# A Nanobody on the Strand Face of BamE: Side Chains at a Mixed Surface

The target is BamE, the outer membrane protein assembly factor, from a member of the Cytophagales. The site is awkward because it is several surfaces at once. Exposed β-strands offer a nonpolar patch of aromatic and aliphatic side chains, interrupted by glycines and polar groups. Lysines stand along one edge, an acidic residue sits nearby, and a loop ending in proline and leucine borders the rest. A binder has to bury greasy surface here without stranding charge or polar groups.

Structures and outcomes alike are computed, not measured: every verdict on binding is a prediction drawn from how favorable the modelled interface looks.

Target, BamE: MKIIKNSFWVVALFLSLIGCTSAPDRIGDLDLKKWRSDRGGCEGIRKNQLADFKKIESQLLNKHIDEVGQLLGRPDIHQLGGRDQKFYVYFFEKGTHCTDITKKSEGQKVILRFNAIGYLAEVTHQTKPL

Starting nanobody: QVQLQESGGGLVQPGGSLRLSCAASGRTSSNYTMGWFRQAPGKGREFVASISWFFDSEDYTDSVKGRFTISRDNAKNTMYLQMNNLKPEDTATYYCARSLHGFLTDKEEDYDHWGQGTQVTVSS

Here is the predicted structure of the unmutated complex.
Amino acid sequence: MKIIKNSFWVVALFLSLIGCTSAPDRIGDLDLKKWRSDRGGCEGIRKNQLADFKKIESQLLNKHIDEVGQLLGRPDIHQLGGRDQKFYVYFFEKGTHCTDITKKSEGQKVILRFNAIGYLAEVTHQTKPL
Amino acid sequence: QVQLQESGGGLVQPGGSLRLSCAASGRTSSNYTMGWFRQAPGKGREFVASISWFFDSEDYTDSVKGRFTISRDNAKNTMYLQMNNLKPEDTATYYCARSLHGFLTDKEEDYDHWGQGTQVTVSS
Repeated sequence: MKIIKNSFWVVALFLSLIGCTSAPDRIGDLDLKKWRSDRGGCEGIRKNQLADFKKIESQLLNKHIDEVGQLLGRPDIHQLGGRDQKFYVYFFEKGTHCTDITKKSEGQKVILRFNAIGYLAEVTHQTKPL
Repeated sequence: QVQLQESGGGLVQPGGSLRLSCAASGRTSSNYTMGWFRQAPGKGREFVASISWFFDSEDYTDSVKGRFTISRDNAKNTMYLQMNNLKPEDTATYYCARSLHGFLTDKEEDYDHWGQGTQVTVSS
């Protein structure tokens, strides 16, 4: 019991040190600290960042999913697709997803498709409901 | 491995209704979108409606909004298209399709599994 608890504390401490590595504050005109602080677009910050995001989104192509996650933070939705693809969703606008992620939301969003080996292959903007 | 089978097409007068079904067989996850496309003679295949299997959200092409309703039955692994107030312009072969992902899409190239089609004819 004590050994398991000690191992847990060591693992937690190691993860905390990893979490202290600095992520970039900016890419182009896009303020990544503000971006990451607005999970789901629910605080209204990401809504004002749409134009800046579009200016830099081509720089995200061919980046590994781990690097994209370091830049943009945790996705609002993470989905596994066919052929070992992965999808990250980031909302720009608040919507019903802010109170219940299972609700259909028409808010402006971007969908990032990562290919089977984990590299960003496609960026899609849409307002279609999730 | 996935097979799609449409049914419910037919001949109907303008203003009438039809209900199309698309039964899916084979192993599936809930991370896909299903859609209806249609092709009139001499025209390309066009998007009609789609439904996300996981999110249960729907999208429609403008010309069918308010008249067509897409739905699903998870227990039967079946998608439906309720078509009301049918018009001669709705005459086409209707295809069901399944995408590689669970997000709504009207892009034909996102769909990798297709049924054989069912004919809908709206004629007086």

Residues are numbered sequentially along each chain, not by an antibody scheme. In the starting model, binder F103 in CDR3 covers the nonpolar patch, touching target Q79, F87, V89, I111 and L130. Binder F55 in CDR2 lies against target I77 and L130. Binder D59 and D106 pair with target K128, E58 with K104, and K107 with E122. This design is the first template.

## CDR3 and the aromatic contacts of CDR2

The first variant is L104→F/K107→R. In the template, L104 lies against target K128 and P129, while K107 forms a salt bridge with target E122. The short version for L104→F/K107→R: much worse binding predicted, so the template stays. The model no longer places the binder reliably, so no new contacts can be read. Arginine keeps the positive charge, and the larger ring at 104 may fit poorly, but the pair cannot be separated.

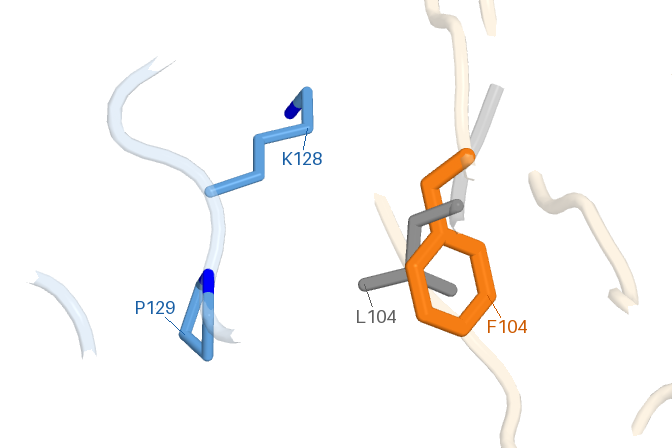
L104→F near target K128 and P129, with the old side chain in gray, the new one in orange and the target's residues in blue. Only one of the repeated predictions is pictured each time, with dashes for its possible hydrogen bonds; some don't hold up in repeat predictions, and the text doesn't count them.

The F103→L/L104→W variant changes two neighbors. F103 is the residue spread across the nonpolar patch, and L104 sits beside it on K128 and P129. For binding to the target, F103→L/L104→W is predicted to be strongly detrimental, and the template is kept. No dependable pose emerges. The pair removes one aromatic ring and adds another next door, so the loss may reflect either change.

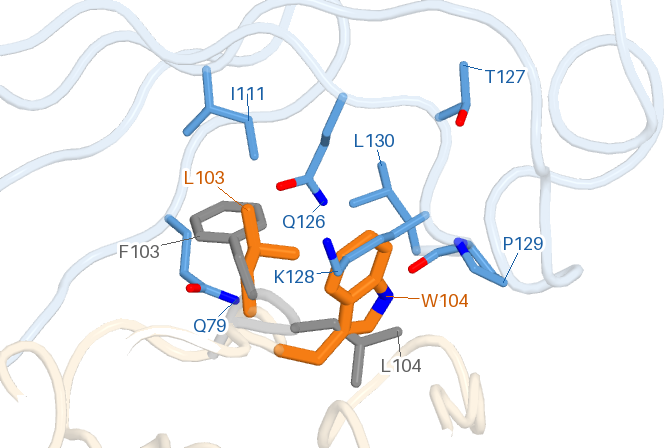
F103→L and L104→W, laid onto the earlier design's pose, near target Q79, I111, K128, P129 and L130.

In D56→E/F103→M, position 56 contributes a hydrogen bond from its own backbone to target K104, and F103 is again the residue on the patch. In this variant, recognition of the target is predicted to be far poorer than in the template, which stands. The new contacts are unresolved. D56→E keeps the charge, whereas F103→M swaps a flat ring for a flexible chain; the second may matter more, though the pair does not prove it.

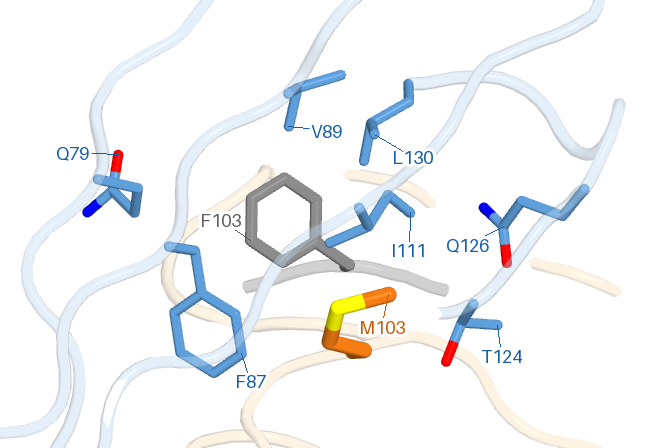
F103→M near target Q79, F87, V89, I111 and L130.

F55→M acts alone, on the CDR2 ring that touches target I77 and L130. The short version for F55→M: binding is likely much worse, and the template does not change. The modelled complex loses its definition. Methionine is also nonpolar, so greasiness alone seems insufficient here; the ring itself probably contributes.

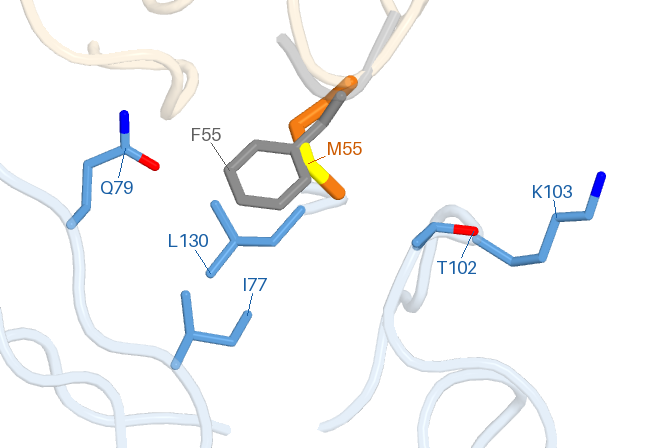
F55→M near target I77, Q79 and L130.

F103→Q is another single mutation, this time placing a polar amide where the phenylalanine meets Q79, F87, V89, I111 and L130 of the target. For binding to the target, F103→Q is predicted to be severely detrimental, leaving the template in place. No trustworthy arrangement remains. The likely cost is a polar group set against a largely nonpolar patch, with the ring gone as well.

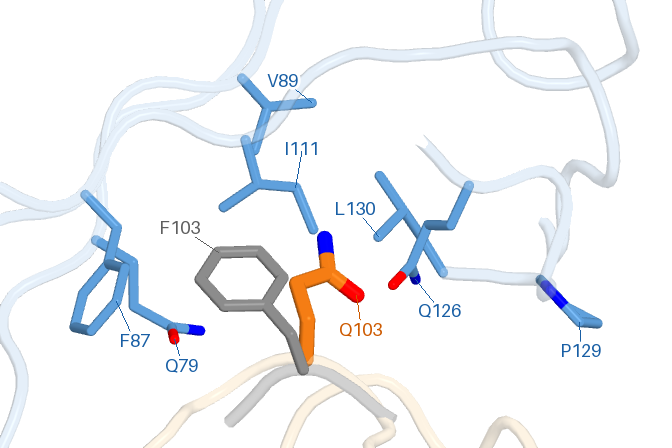
F103→Q, laid onto the earlier design's pose, near target Q79, F87, V89, I111 and L130.

## The lysine edge

D59→F/D112→L removes two acids. D59 touches target K128 and forms a salt bridge with it; D112 makes only slight contact with target R83. In the D59→F/D112→L variant, recognition is predicted to be about equal to that of the template, which is retained. F59 still rests against K128 but without the ion pair, L112 stays marginal, and K107 loses its salt bridge with E122. Continued contact with the lysine's long chain may offset part of the lost charge pairing.

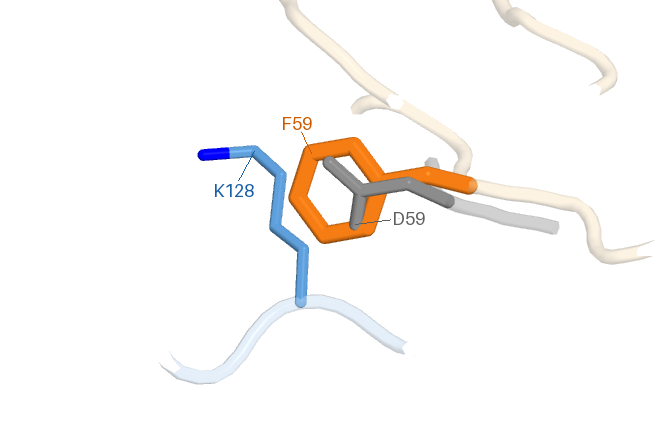
D59→F near target K128.

T105→V changes a CDR3 residue with no steady contact to the target. The short version for T105→V: much better binding predicted, and this variant becomes the template. V105 itself only grazes target K128, so its own contacts do not explain the gain. The whole pose shifts instead: binder F54 now meets target G82 and F87, and F55 reaches Q79. In exchange, S57 loses its contact with P129 and its hydrogen bond to the backbone of L130, and D59 no longer lies against K128. The added nonpolar contact may outweigh these losses.

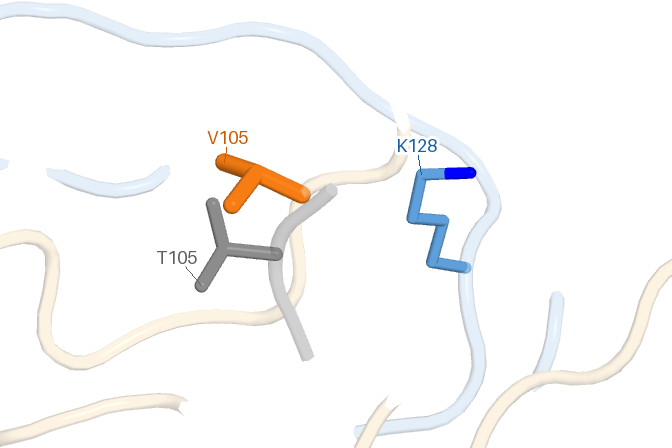
T105→V near target K128.

D56→Q/G102→R is built on the shifted pose, where D56 makes slight contact with target K104 and the backbone of G102 hydrogen-bonds to target Q85. For binding to the target, D56→Q/G102→R is predicted to be highly detrimental, so the T105→V design remains the template. The binder has no settled position. A long, charged side chain where glycine had none may be hard to accommodate, but the loss of the acid at 56 comes with it.

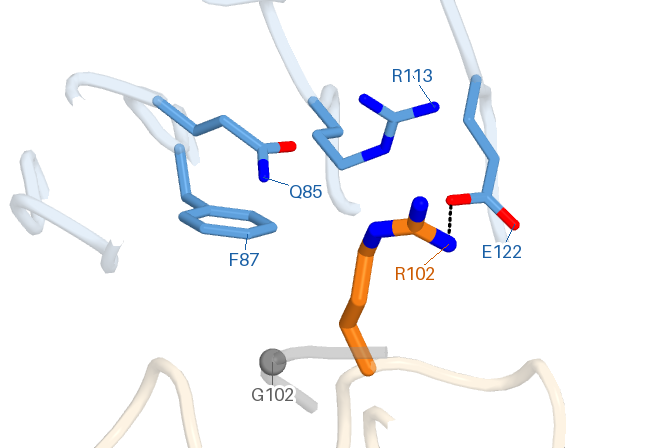
G102→R near target Q85, F87, R113 and E122.

W53→T/L104→F pairs a CDR2 tryptophan that has no steady target contact with L104, which touches K128 and P129 and whose backbone now hydrogen-bonds to target Q126. In this variant, recognition is predicted to be far poorer than in the template, which carries on. Again the model gives no reliable contacts. The larger ring at 104 may disturb a close fit, yet W53 could also matter indirectly by supporting its loop.

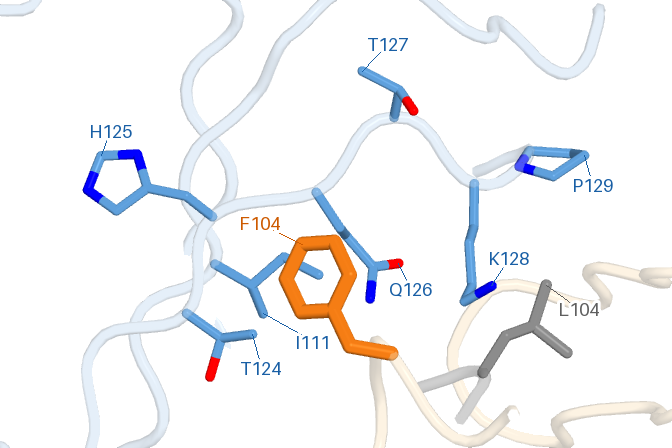
L104→F, laid onto the earlier design's pose, near target Q126, K128 and P129.

## CDR1 and CDR2 over the glycine strand

S30→A/F54→L joins a CDR1 serine without a steady contact to F54, which lies against target Q79, G82 and F87. The short version for S30→A/F54→L: better binding predicted, and the pair enters the template. L54 keeps Q79 and F87 but gives up G82, while A30 lightly touches G82. Nearby, binder N31 comes to rest on G81, and its side chain hydrogen-bonds to the backbone of G82. The smaller side chains may make room for that approach, although the two mutations share the credit.

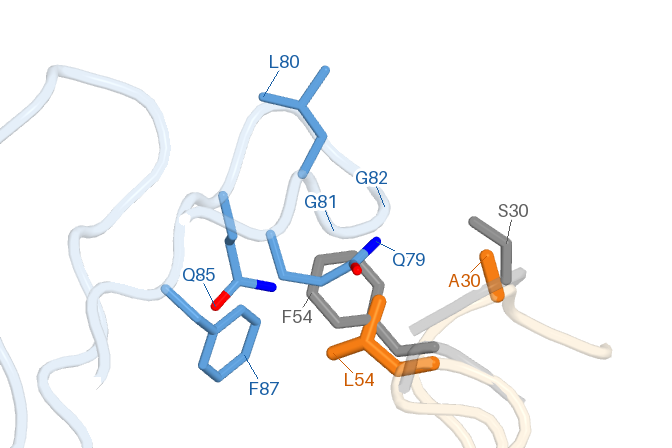
S30→A and F54→L near target Q79, G81, G82 and F87.

Y32→L/S57→T changes a CDR1 residue that does not steadily touch the target, and a CDR2 serine that rests on K104 and hydrogen-bonds to the backbone of P129. For binding to the target, Y32→L/S57→T is predicted to be beneficial, and it becomes the template. T57 keeps both interactions and adds contact with P129, plausibly through its extra methyl group. L32 remains away from the target, while N31 trades contact with G81 for contact with F87. The share owed to each mutation is unknown.

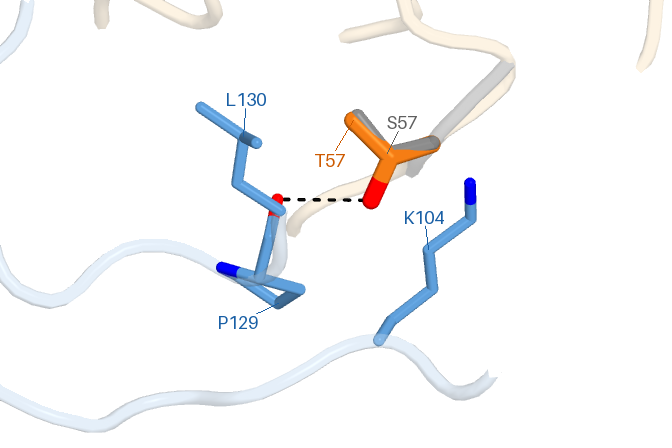
S57→T near target K104, P129 and L130.

F55→P returns to a ring that now touches target Q79, F87 and L130, with a backbone hydrogen bond to K104. In the F55→P variant, recognition is predicted to be far poorer than in the template, which is unchanged. The pose is lost. As with methionine at this position, the aromatic ring is gone, and that is the simplest likely reason.

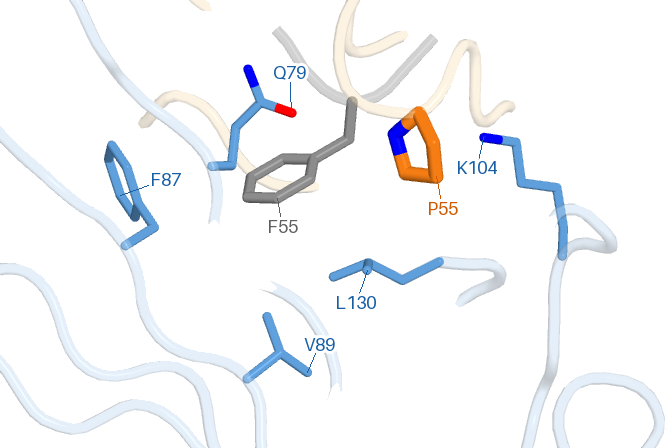
F55→P, laid onto the earlier design's pose, near target Q79, F87, K104 and L130.

L54→R puts a positive charge where leucine meets target Q79, G81 and F87. The short version for L54→R: much worse binding predicted, and the template holds. No firm placement survives. Burying arginine's charge against this mostly uncharged surface is likely costly, whereas both phenylalanine and leucine are tolerated there.

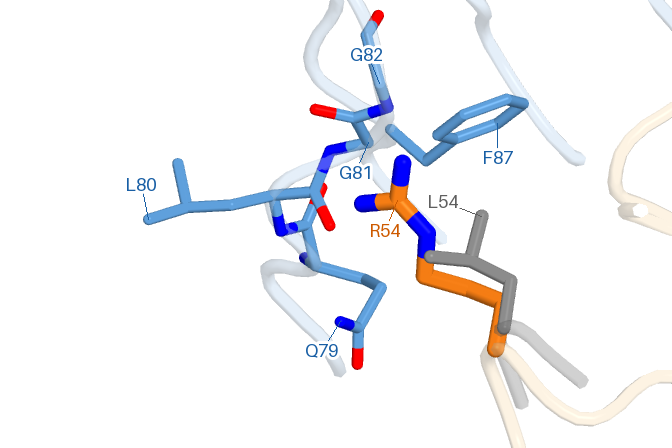
L54→R, laid onto the earlier design's pose, near target Q79, G81, G82 and F87.

## The CDR3 flank beside E122

H101→F/V105→Q changes two residues with light contacts: H101 brushes target F87 and E122, and V105 brushes K128. For binding to the target, H101→F/V105→Q is predicted to be very detrimental, and the template is kept. The interface cannot be read with confidence. Replacing V105 with a polar amide may undo what valine brought, but H101 changes at the same time.

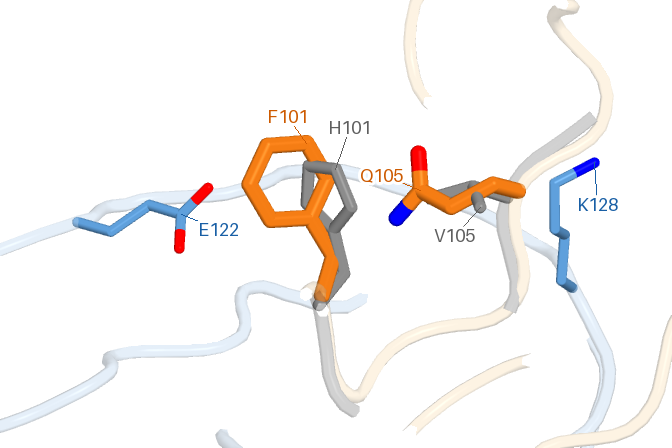
H101→F and V105→Q, laid onto the earlier design's pose, near target E122 and K128.

T57→G/H101→Y removes the side chain that touches K104 and P129 and hydrogen-bonds to the backbone of P129, while placing a phenol at 101. In this variant, recognition is predicted to be far poorer than in the template, which remains. The pose is again unreliable. Glycine cannot supply T57's side-chain interactions, a likely part of the loss, but the effect of H101→Y is not isolated.

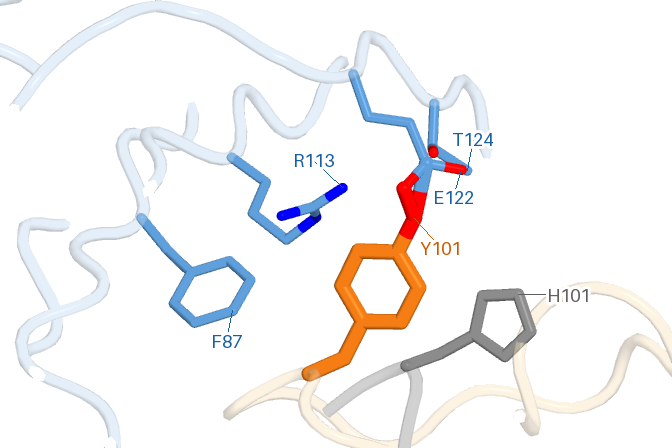
H101→Y near target F87, R113, E122 and T124.

## N31 and F103 across the site

N31→M replaces the CDR1 asparagine that touches target F87 and hydrogen-bonds to the backbone of G82. The short version for N31→M: far worse binding predicted, with no change to the template. M31 has no steady target contact, and binder F103 also loses contact with E122. Methionine cannot replace the amide's hydrogen bond, which probably accounts for part of the drop.

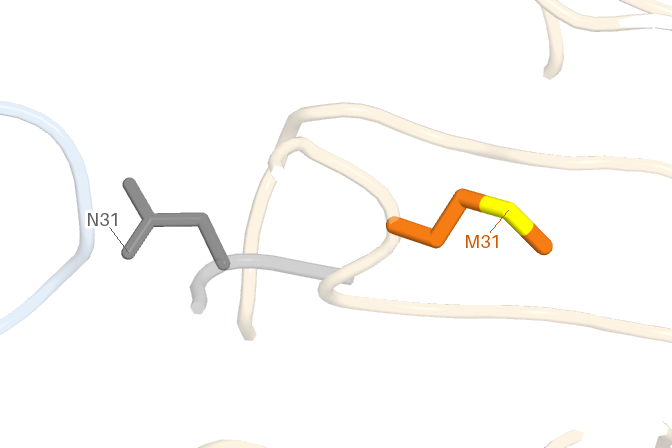
N31→M, with the old binder laid onto the new pose and no target residue close enough to be drawn.

F103→Y adds a hydroxyl to the ring that now touches target F87, I111, E122 and T124. For binding to the target, F103→Y is predicted to be neutral, and the phenylalanine stays in the template. Y103 gives up F87 but keeps the other three and gains hydrogen bonds to E122 and T124. The new polar contacts may roughly balance the lost nonpolar one.

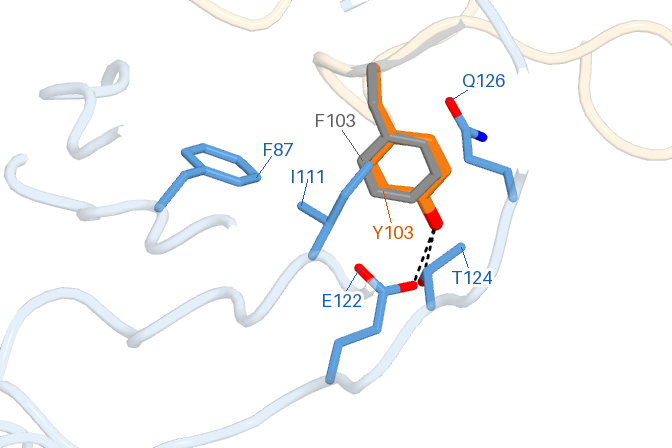
F103→Y near target F87, I111, E122 and T124.

N31→D/L104→T changes the G82-bonding asparagine together with the leucine on K128 and P129. In this variant, recognition is predicted to be far poorer than in the template, which is retained. D31 keeps its hydrogen bond to the backbone of G82, adds one to Q85, and touches G81 and G82, but loses F87. T104 keeps its backbone hydrogen bond to Q126 without the contacts to K128 and P129. H101 gains a hydrogen bond to E122, while D56 loses its backbone bond to K104 and T57 loses P129 entirely. Loss of nonpolar contact at 104 is a plausible contributor, not an isolated cause.

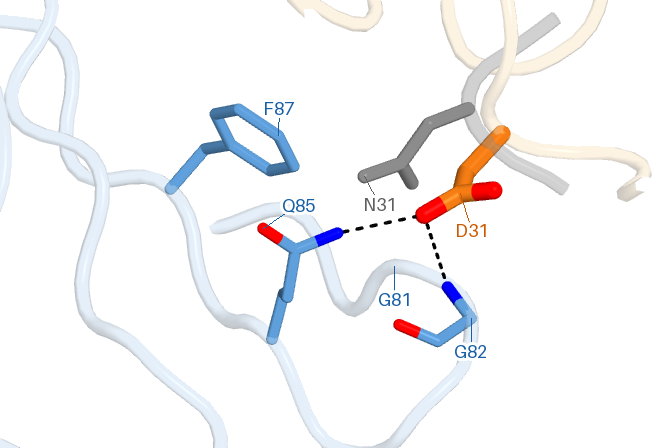
N31→D near target G81, G82, Q85 and F87.

The best design overall is the template that carries S30→A, Y32→L, F54→L, S57→T and T105→V. It is predicted to bind far better than the starting nanobody.

Final nanobody: QVQLQESGGGLVQPGGSLRLSCAASGRTSANLTMGWFRQAPGKGREFVASISWLFDTEDYTDSVKGRFTISRDNAKNTMYLQMNNLKPEDTATYYCARSLHGFLVDKEEDYDHWGQGTQVTVSS

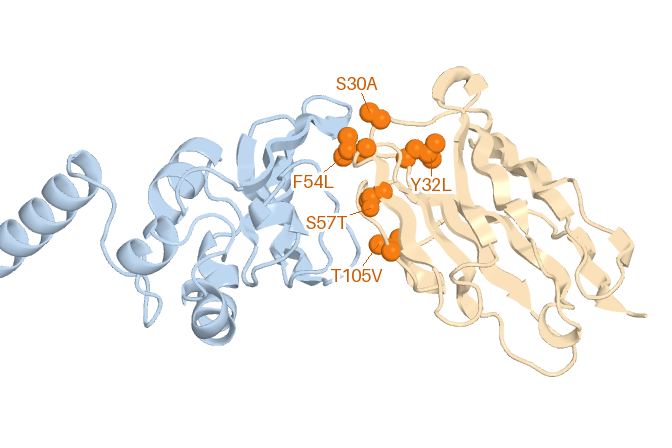
The whole final complex, with the target in pale blue, the binder in pale orange and the side chains that differ from the start as orange spheres.

## What this target wants from a binder

The predictions favor an aromatic ring at binder 103, over target F87, I111, E122 and T124. Phenylalanine and tyrosine score alike, glutamine fails alone, and leucine and methionine fail only in pairs. Position 55 also favors phenylalanine, since methionine and proline each fail alone. Position 54 wants a nonpolar side chain against Q79 and F87; arginine is one to avoid.

At 31, asparagine suits the G82 backbone and F87. Methionine fails alone, while aspartate keeps the hydrogen bond but fails alongside a change at 104. Threonine at 57 and leucine at 104 serve the K104, K128 and P129 edge, though every test of these two positions is paired. Valine at 105 has clear support over threonine, even though its direct contact is slight.

The acids D59 and D106 suit K128, but D59 may be replaceable: its loss, paired with D112→L, is predicted neutral. D106 is never varied. Bulk at G102 and changes at H101 look risky, without isolated proof. One blemish remains in the best design, where binder R27 sits close to target R83, placing like charges together.